# A minibinder against Acidilobus thiamine-monophosphate kinase

The target was thiamine-monophosphate kinase from Acidilobus.

Target sequence: MQGEESILRRLAELAGNADIFNVDAAGPQGLLINIDGYAASMSRLPFMSWSDWGYKSTVASASDIIASGGKPIAIAYSVGATSVDVLEEVAKGVGEASRDVGAKVYKADSNRSAADAWIDVAVVGTTSRPVTRSGAMPGDIVVQVGYLGYGALAYKIMKSEVSLRDVEEDVIRKIVRPRPHVDAAEAISRYAHASSDNSDGWLVTLNNIASSSGVLISLEEVVMDPQLEGLLTAEESITSWEDYNLAVAVPASSLDEFLKLCGSQCFAVGKVREGRGVEFKGKPLEPRGWSWW

Starting binder sequence: SIFERILKKVPSMDGDEIIDAMQYFYLRLQAGKEDEDVVLDDLAEFLAKFLKYHGQDPDAVQNVKNQLEFFSDEIQEKVGKKLKKRLQ

All structures and binding effects described here were computed, not measured.

## The helices facing target S41 and P46

The first candidate combined I to W at position 19, in binder helix 2, with N to H at position 63, in helix 4. I19 had rested against target A40, S41 and W50, and N63 against target S41 and D116. Once both replacements were introduced, the predicted interaction weakened greatly relative to the starting design, which remained the baseline. The variant could not be placed reliably on the target. The larger rings may have crowded the surface around S41, though either could have been responsible.

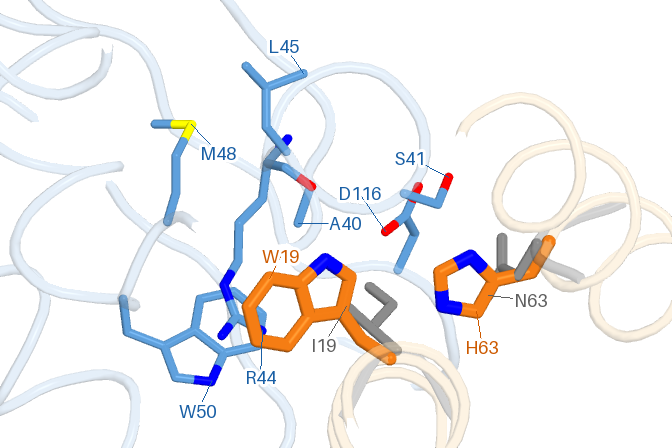
I to W at position 19 and N to H at position 63, overlaid on the earlier pose, with old side chains gray, new ones orange and target residues, including A40, S41, W50 and D116, blue. Dashes in these pictures mark polar contacts in a single prediction; the text follows the consensus of the predictions, so the two can differ.

Next came Y to H at position 26, in helix 2, with D to T at position 73, in helix 5. Y26 had packed against target P46 and M158 and hydrogen-bonded to the I157 backbone, while D73 had formed a salt bridge with target K159. The computed verdict was a large loss. No dependable pose emerged, but the smaller, more polar histidine may have suited the proline and methionine poorly, and threonine could not supply a salt bridge.

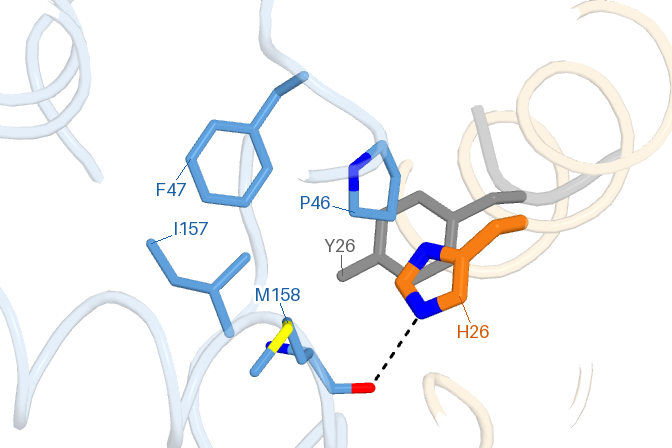
Y to H at position 26, beside target P46, F47, I157 and M158.

Another candidate carried only Y to V at position 26, again replacing the ring that lay against target P46 and M158. Following this replacement, the modelled complex showed severely impaired binding, and its geometry was uncertain. Valine is hydrophobic but short, so I would infer that this site needed the reach or broad face of a large ring.

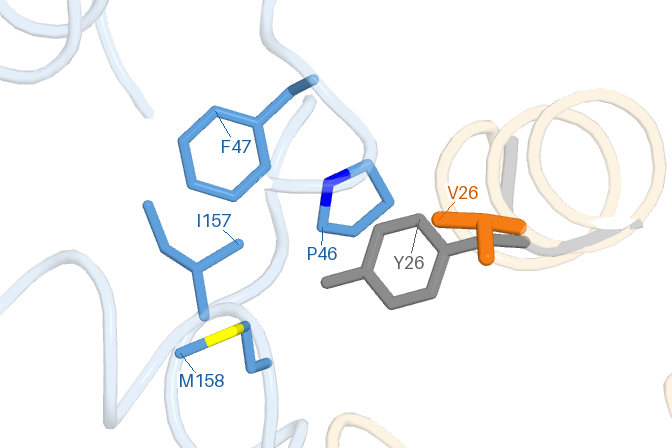
Y to V at position 26, overlaid on the earlier pose near target P46, F47, I157 and M158.

In helix 4, N to I at position 66 replaced an amide that had hydrogen-bonded to target S41 and packed against S41 and M42. Binding of this variant was expected to fall far below the baseline. There was no trustworthy complex to inspect, but isoleucine cannot make that side-chain hydrogen bond and might have left the serine hydroxyl covered without a partner.

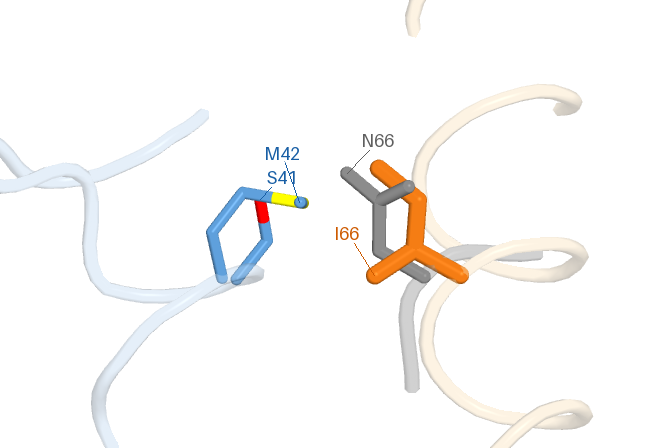
N to I at position 66, next to target S41 and M42.

L to W at position 27, in helix 2, was paired with Q to S at position 67, in helix 4. L27 had only grazed target P46 and L164, whereas Q67 had hydrogen-bonded to the backbone of target S41. Predicted affinity dropped steeply relative to the baseline, and the binding mode was left unresolved. Serine may have been too short to reach that backbone, or tryptophan too bulky for its site.

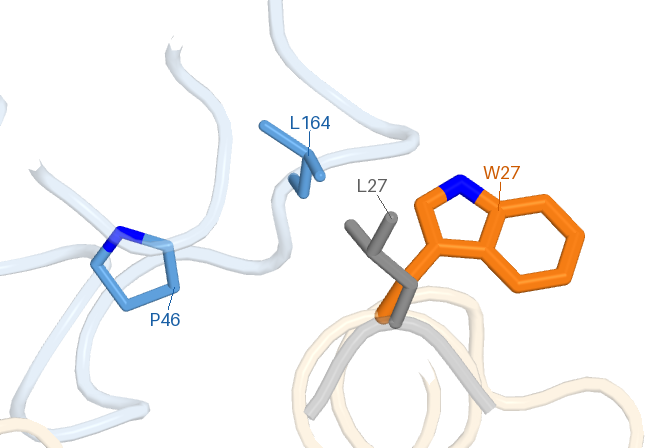
L to W at position 27, with target P46 and L164.

The following candidate joined L to F at position 27 with A to G at position 31. Both original residues had made only glancing contact, L27 with target P46 and L164, and A31 with target R165. With these replacements in place, the computed interaction became much weaker and gave no reliable pose. Both aromatic replacements at position 27 had now accompanied losses, hinting at limited room, but neither was tested alone, and glycine could have loosened helix 2. The starting design was still the baseline.

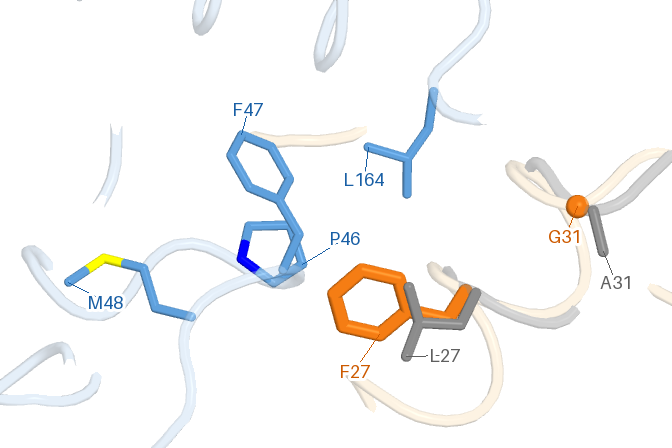
L to F at position 27 and A to G at position 31, overlaid on the earlier pose near target P46, F47, M48 and L164.

## The target loops around D116 and T82

N to V at position 63 was then made alone, replacing the asparagine that sat against target S41 and D116. The predicted verdict was a large gain, and this candidate became the baseline. V63 kept both contacts and added target A115. Elsewhere, binder D16 gained packing against target A81 and a hydrogen bond to S83, and binder F70 picked up target M42. The asparagine had made no hydrogen bond to the target, so a compact nonpolar group probably filled the site at a lower cost in desolvation and let the binder settle more closely.

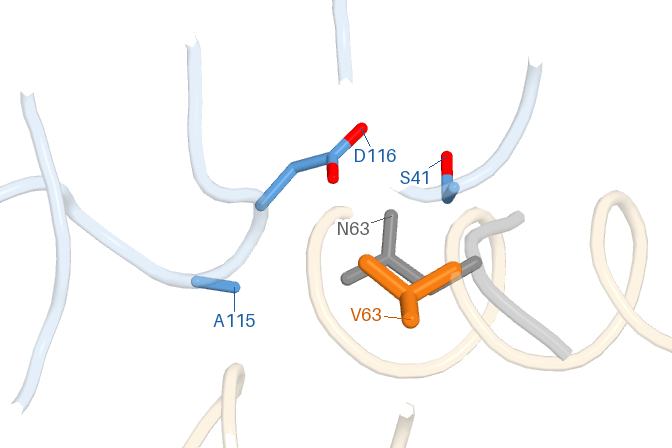
N to V at position 63, among target S41, A115 and D116.

V to A at position 63 trimmed the side chain that now touched target S41, A115 and D116. After this replacement, the complex showed much poorer predicted binding, so valine was retained. The variant had no well-defined placement, but the result suggested that removing the amide was not enough and that valine's bulk was needed too.

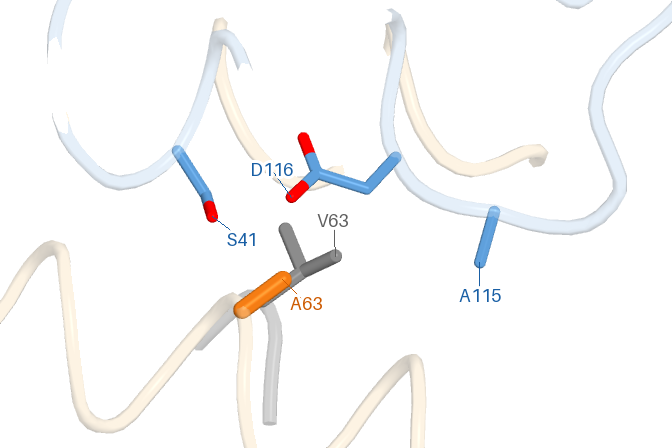
V to A at position 63, with target S41, A115 and D116.

The next candidate combined D to H at position 14, in a binder loop, with D to F at position 59, in helix 4. D14 had packed against target T82 and hydrogen-bonded to it, while D59 had merely brushed target A114 and A115. Binding was expected to stay about level with the baseline, and neither replacement was kept. H14 made the same kinds of contact with T82, and F59 hardly engaged A115. Both positions seemed tolerant, with no evident need for a negative charge.

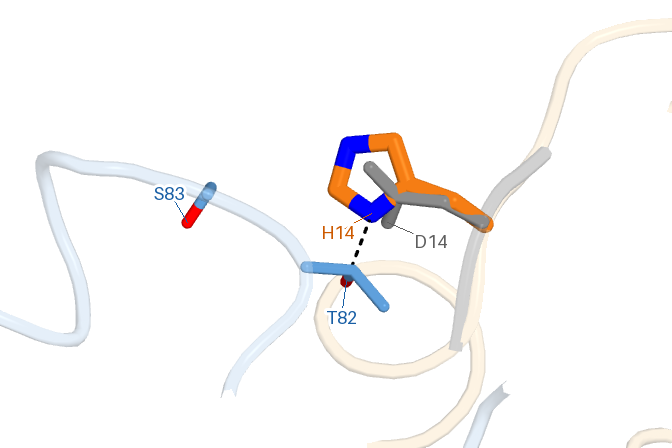
D to H at position 14, near target T82 and S83.

## Polar contacts from target R44 to K159

In helix 2, Q to S at position 23 shortened a residue that hydrogen-bonded to target R44 and packed against P46. Predicted affinity rose far above the baseline, and S23 was carried forward alongside V63. Serine preserved both interactions, so the contacts did not explain the gain. Possibly it did the same job with less crowding and fewer rotatable bonds to immobilize.

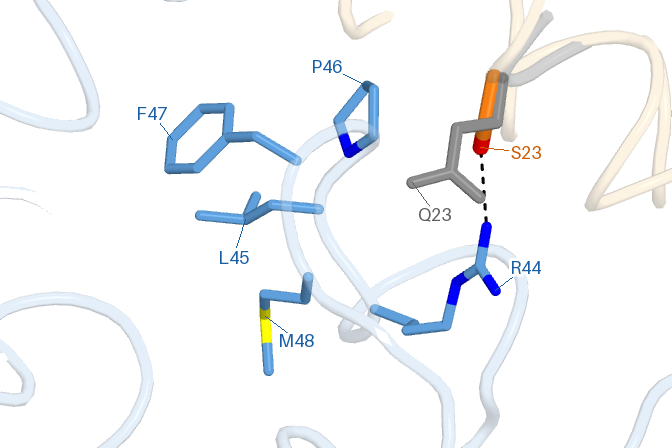
Q to S at position 23, against the target stretch from R44 to M48.

D to S at position 73 removed a carboxylate that had formed a salt bridge with target K159 in the starting design but scarcely reached it in the current baseline. The computed interaction persisted essentially unaltered, and the baseline kept its aspartate. S73 had no persistent target contact, suggesting that this position contributed little in this background.

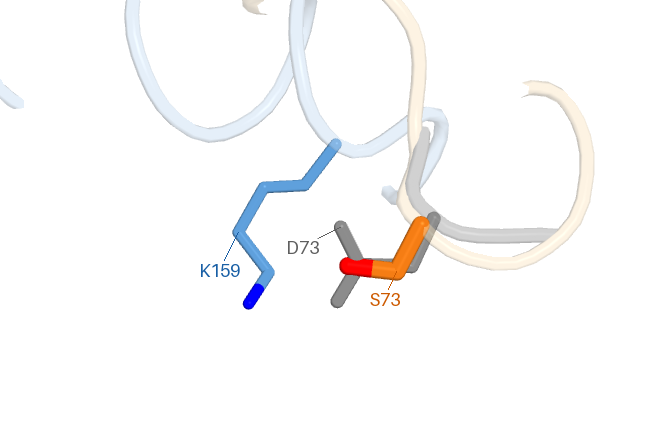
D to S at position 73, with target K159.

D to V at position 16 came together with I to E at position 19, both in helix 2. D16 had packed against target A81, T82 and V86 and hydrogen-bonded to the backbones and side chains of T82 and S83. I19 had lain against target A40, S41 and W50. The modelled verdict was a heavy loss, and the pair was dropped.

V16 instead met target W50 and A117 and formed a backbone hydrogen bond with A115. E19 touched target A40, hydrogen-bonded to the S41 backbone and made a salt bridge with R44, but lay close to the like charge of D116. Binder Y26 and Q30 gained hydrogen bonds, while those from binder G15 to target T82 and binder S23 to target R44 disappeared. Losing the network around T82 and putting charge into a largely nonpolar site probably outweighed the new contacts.

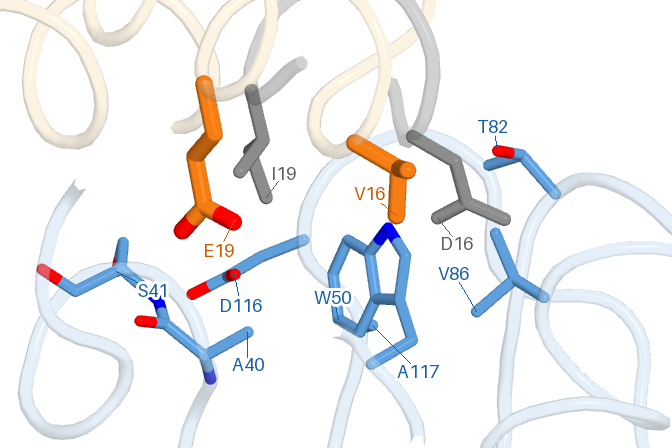
D to V at position 16 and I to E at position 19, among target A40, S41, W50, T82, V86, D116 and A117.

## Along helix 2 and across to helix 4

Y to F at position 26 was combined with D to G at position 59. In the baseline, Y26 packed against target P46 and hydrogen-bonded to the I157 backbone, and D59 skimmed target A114 and A115. Following these replacements, the complex showed improved predicted binding, and both entered the baseline. F26 gave up the hydrogen bond and packed against P46 and M158, while G59 remained marginal to A115. Taken with the histidine and valine variants, this suggested that a large nonpolar ring mattered more than the hydroxyl, although the gain could not be assigned to either replacement alone.

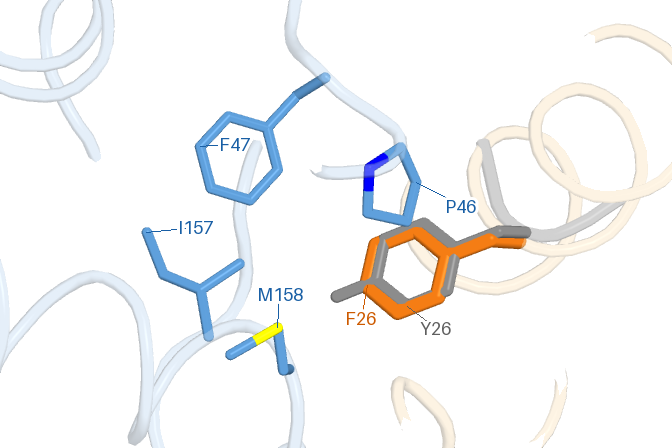
Y to F at position 26, beside target P46, F47, I157 and M158.

G to D at position 15 added a side chain at the start of helix 2, where the glycine backbone had hydrogen-bonded to target T82. Binding of this variant was expected to decrease relative to the baseline, so glycine stayed. D15 packed against target A115 and hydrogen-bonded to the D116 backbone, but binder V63 lost A115, and binder D16 lost its packing against target A81 and a hydrogen bond to S83. The new side chain seemed to make its contacts at the expense of more useful ones.

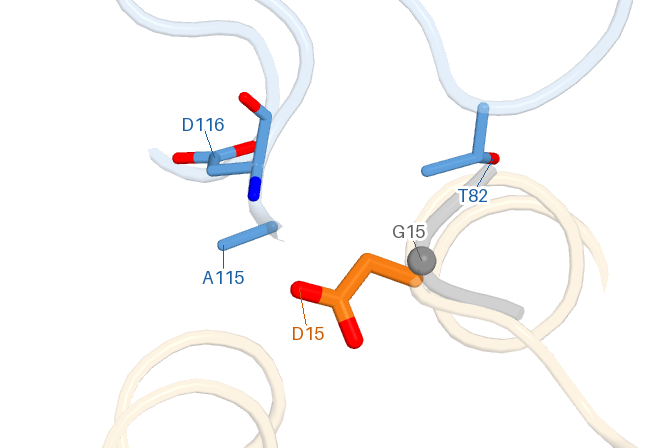
G to D at position 15, near target T82, A115 and D116.

S to F at position 23 was paired with V to T at position 63. S23 had hydrogen-bonded to target R44 and touched P46, while V63 had nestled against target S41, A115 and D116. Computed affinity fell far below the baseline, and neither replacement was adopted. No convincing pose was available to explain why. Phenylalanine may have overfilled its site while forfeiting the hydrogen bond, and threonine, though shaped like valine, returned a polar group to position 63.

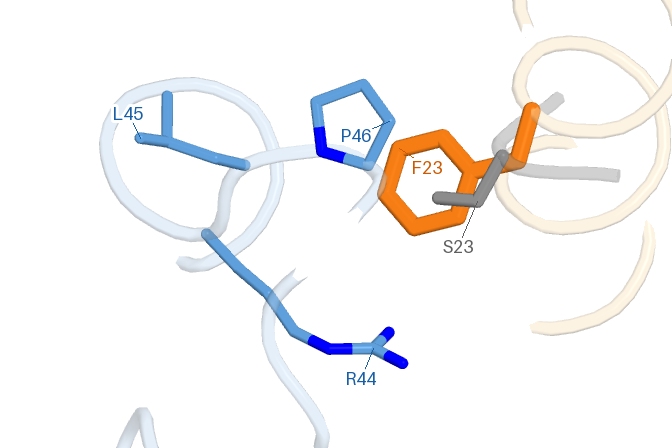
S to F at position 23, with target R44, L45 and P46.

## The interface as a whole

The best design overall carried Q to S at position 23, Y to F at position 26, D to G at position 59 and N to V at position 63. It was predicted to bind far better than the start, with a confidently modelled interface.

Final binder sequence: SIFERILKKVPSMDGDEIIDAMSYFFLRLQAGKEDEDVVLDDLAEFLAKFLKYHGQDPGAVQVVKNQLEFFSDEIQEKVGKKLKKRLQ

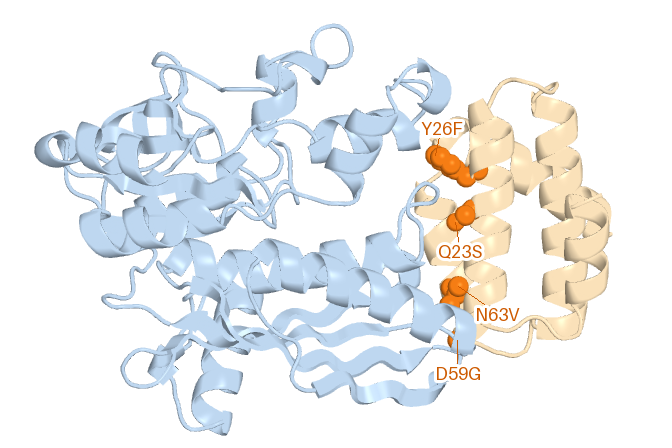
The whole final complex, with the target pale blue, the binder pale orange and side chains that differ from the start as orange spheres.

The predictions most clearly favored two binder features, each isolated by a single replacement: a compact hydrophobic side chain larger than alanine at position 63, against target S41, A115 and D116, and a small hydrogen-bonding one at position 23, facing target R44. They also favored phenylalanine or tyrosine at position 26, over target P46, and asparagine rather than isoleucine at position 66, beside target S41.

The preferred design retained G15 and D16 at the target's T82 loop, hydrophobic I19 against target W50, and Q67 reaching the S41 backbone, though positions 16, 19 and 67 were changed only in pairs. Binder D20, salt-bridged to target R44, Q30, hydrogen-bonded to the target backbone, and the extensively packed F70 also lined the interface but were never varied. Positions 14, 59 and 73 appeared permissive.

The predictions argued against aspartate at position 15, valine at 26 and alanine at 63. Less certainly, because the evidence came from paired replacements, they favored avoiding a nonpolar residue at 16, charge at 19, bulky aromatics at 19, 23 and 27, and histidine or threonine at 63.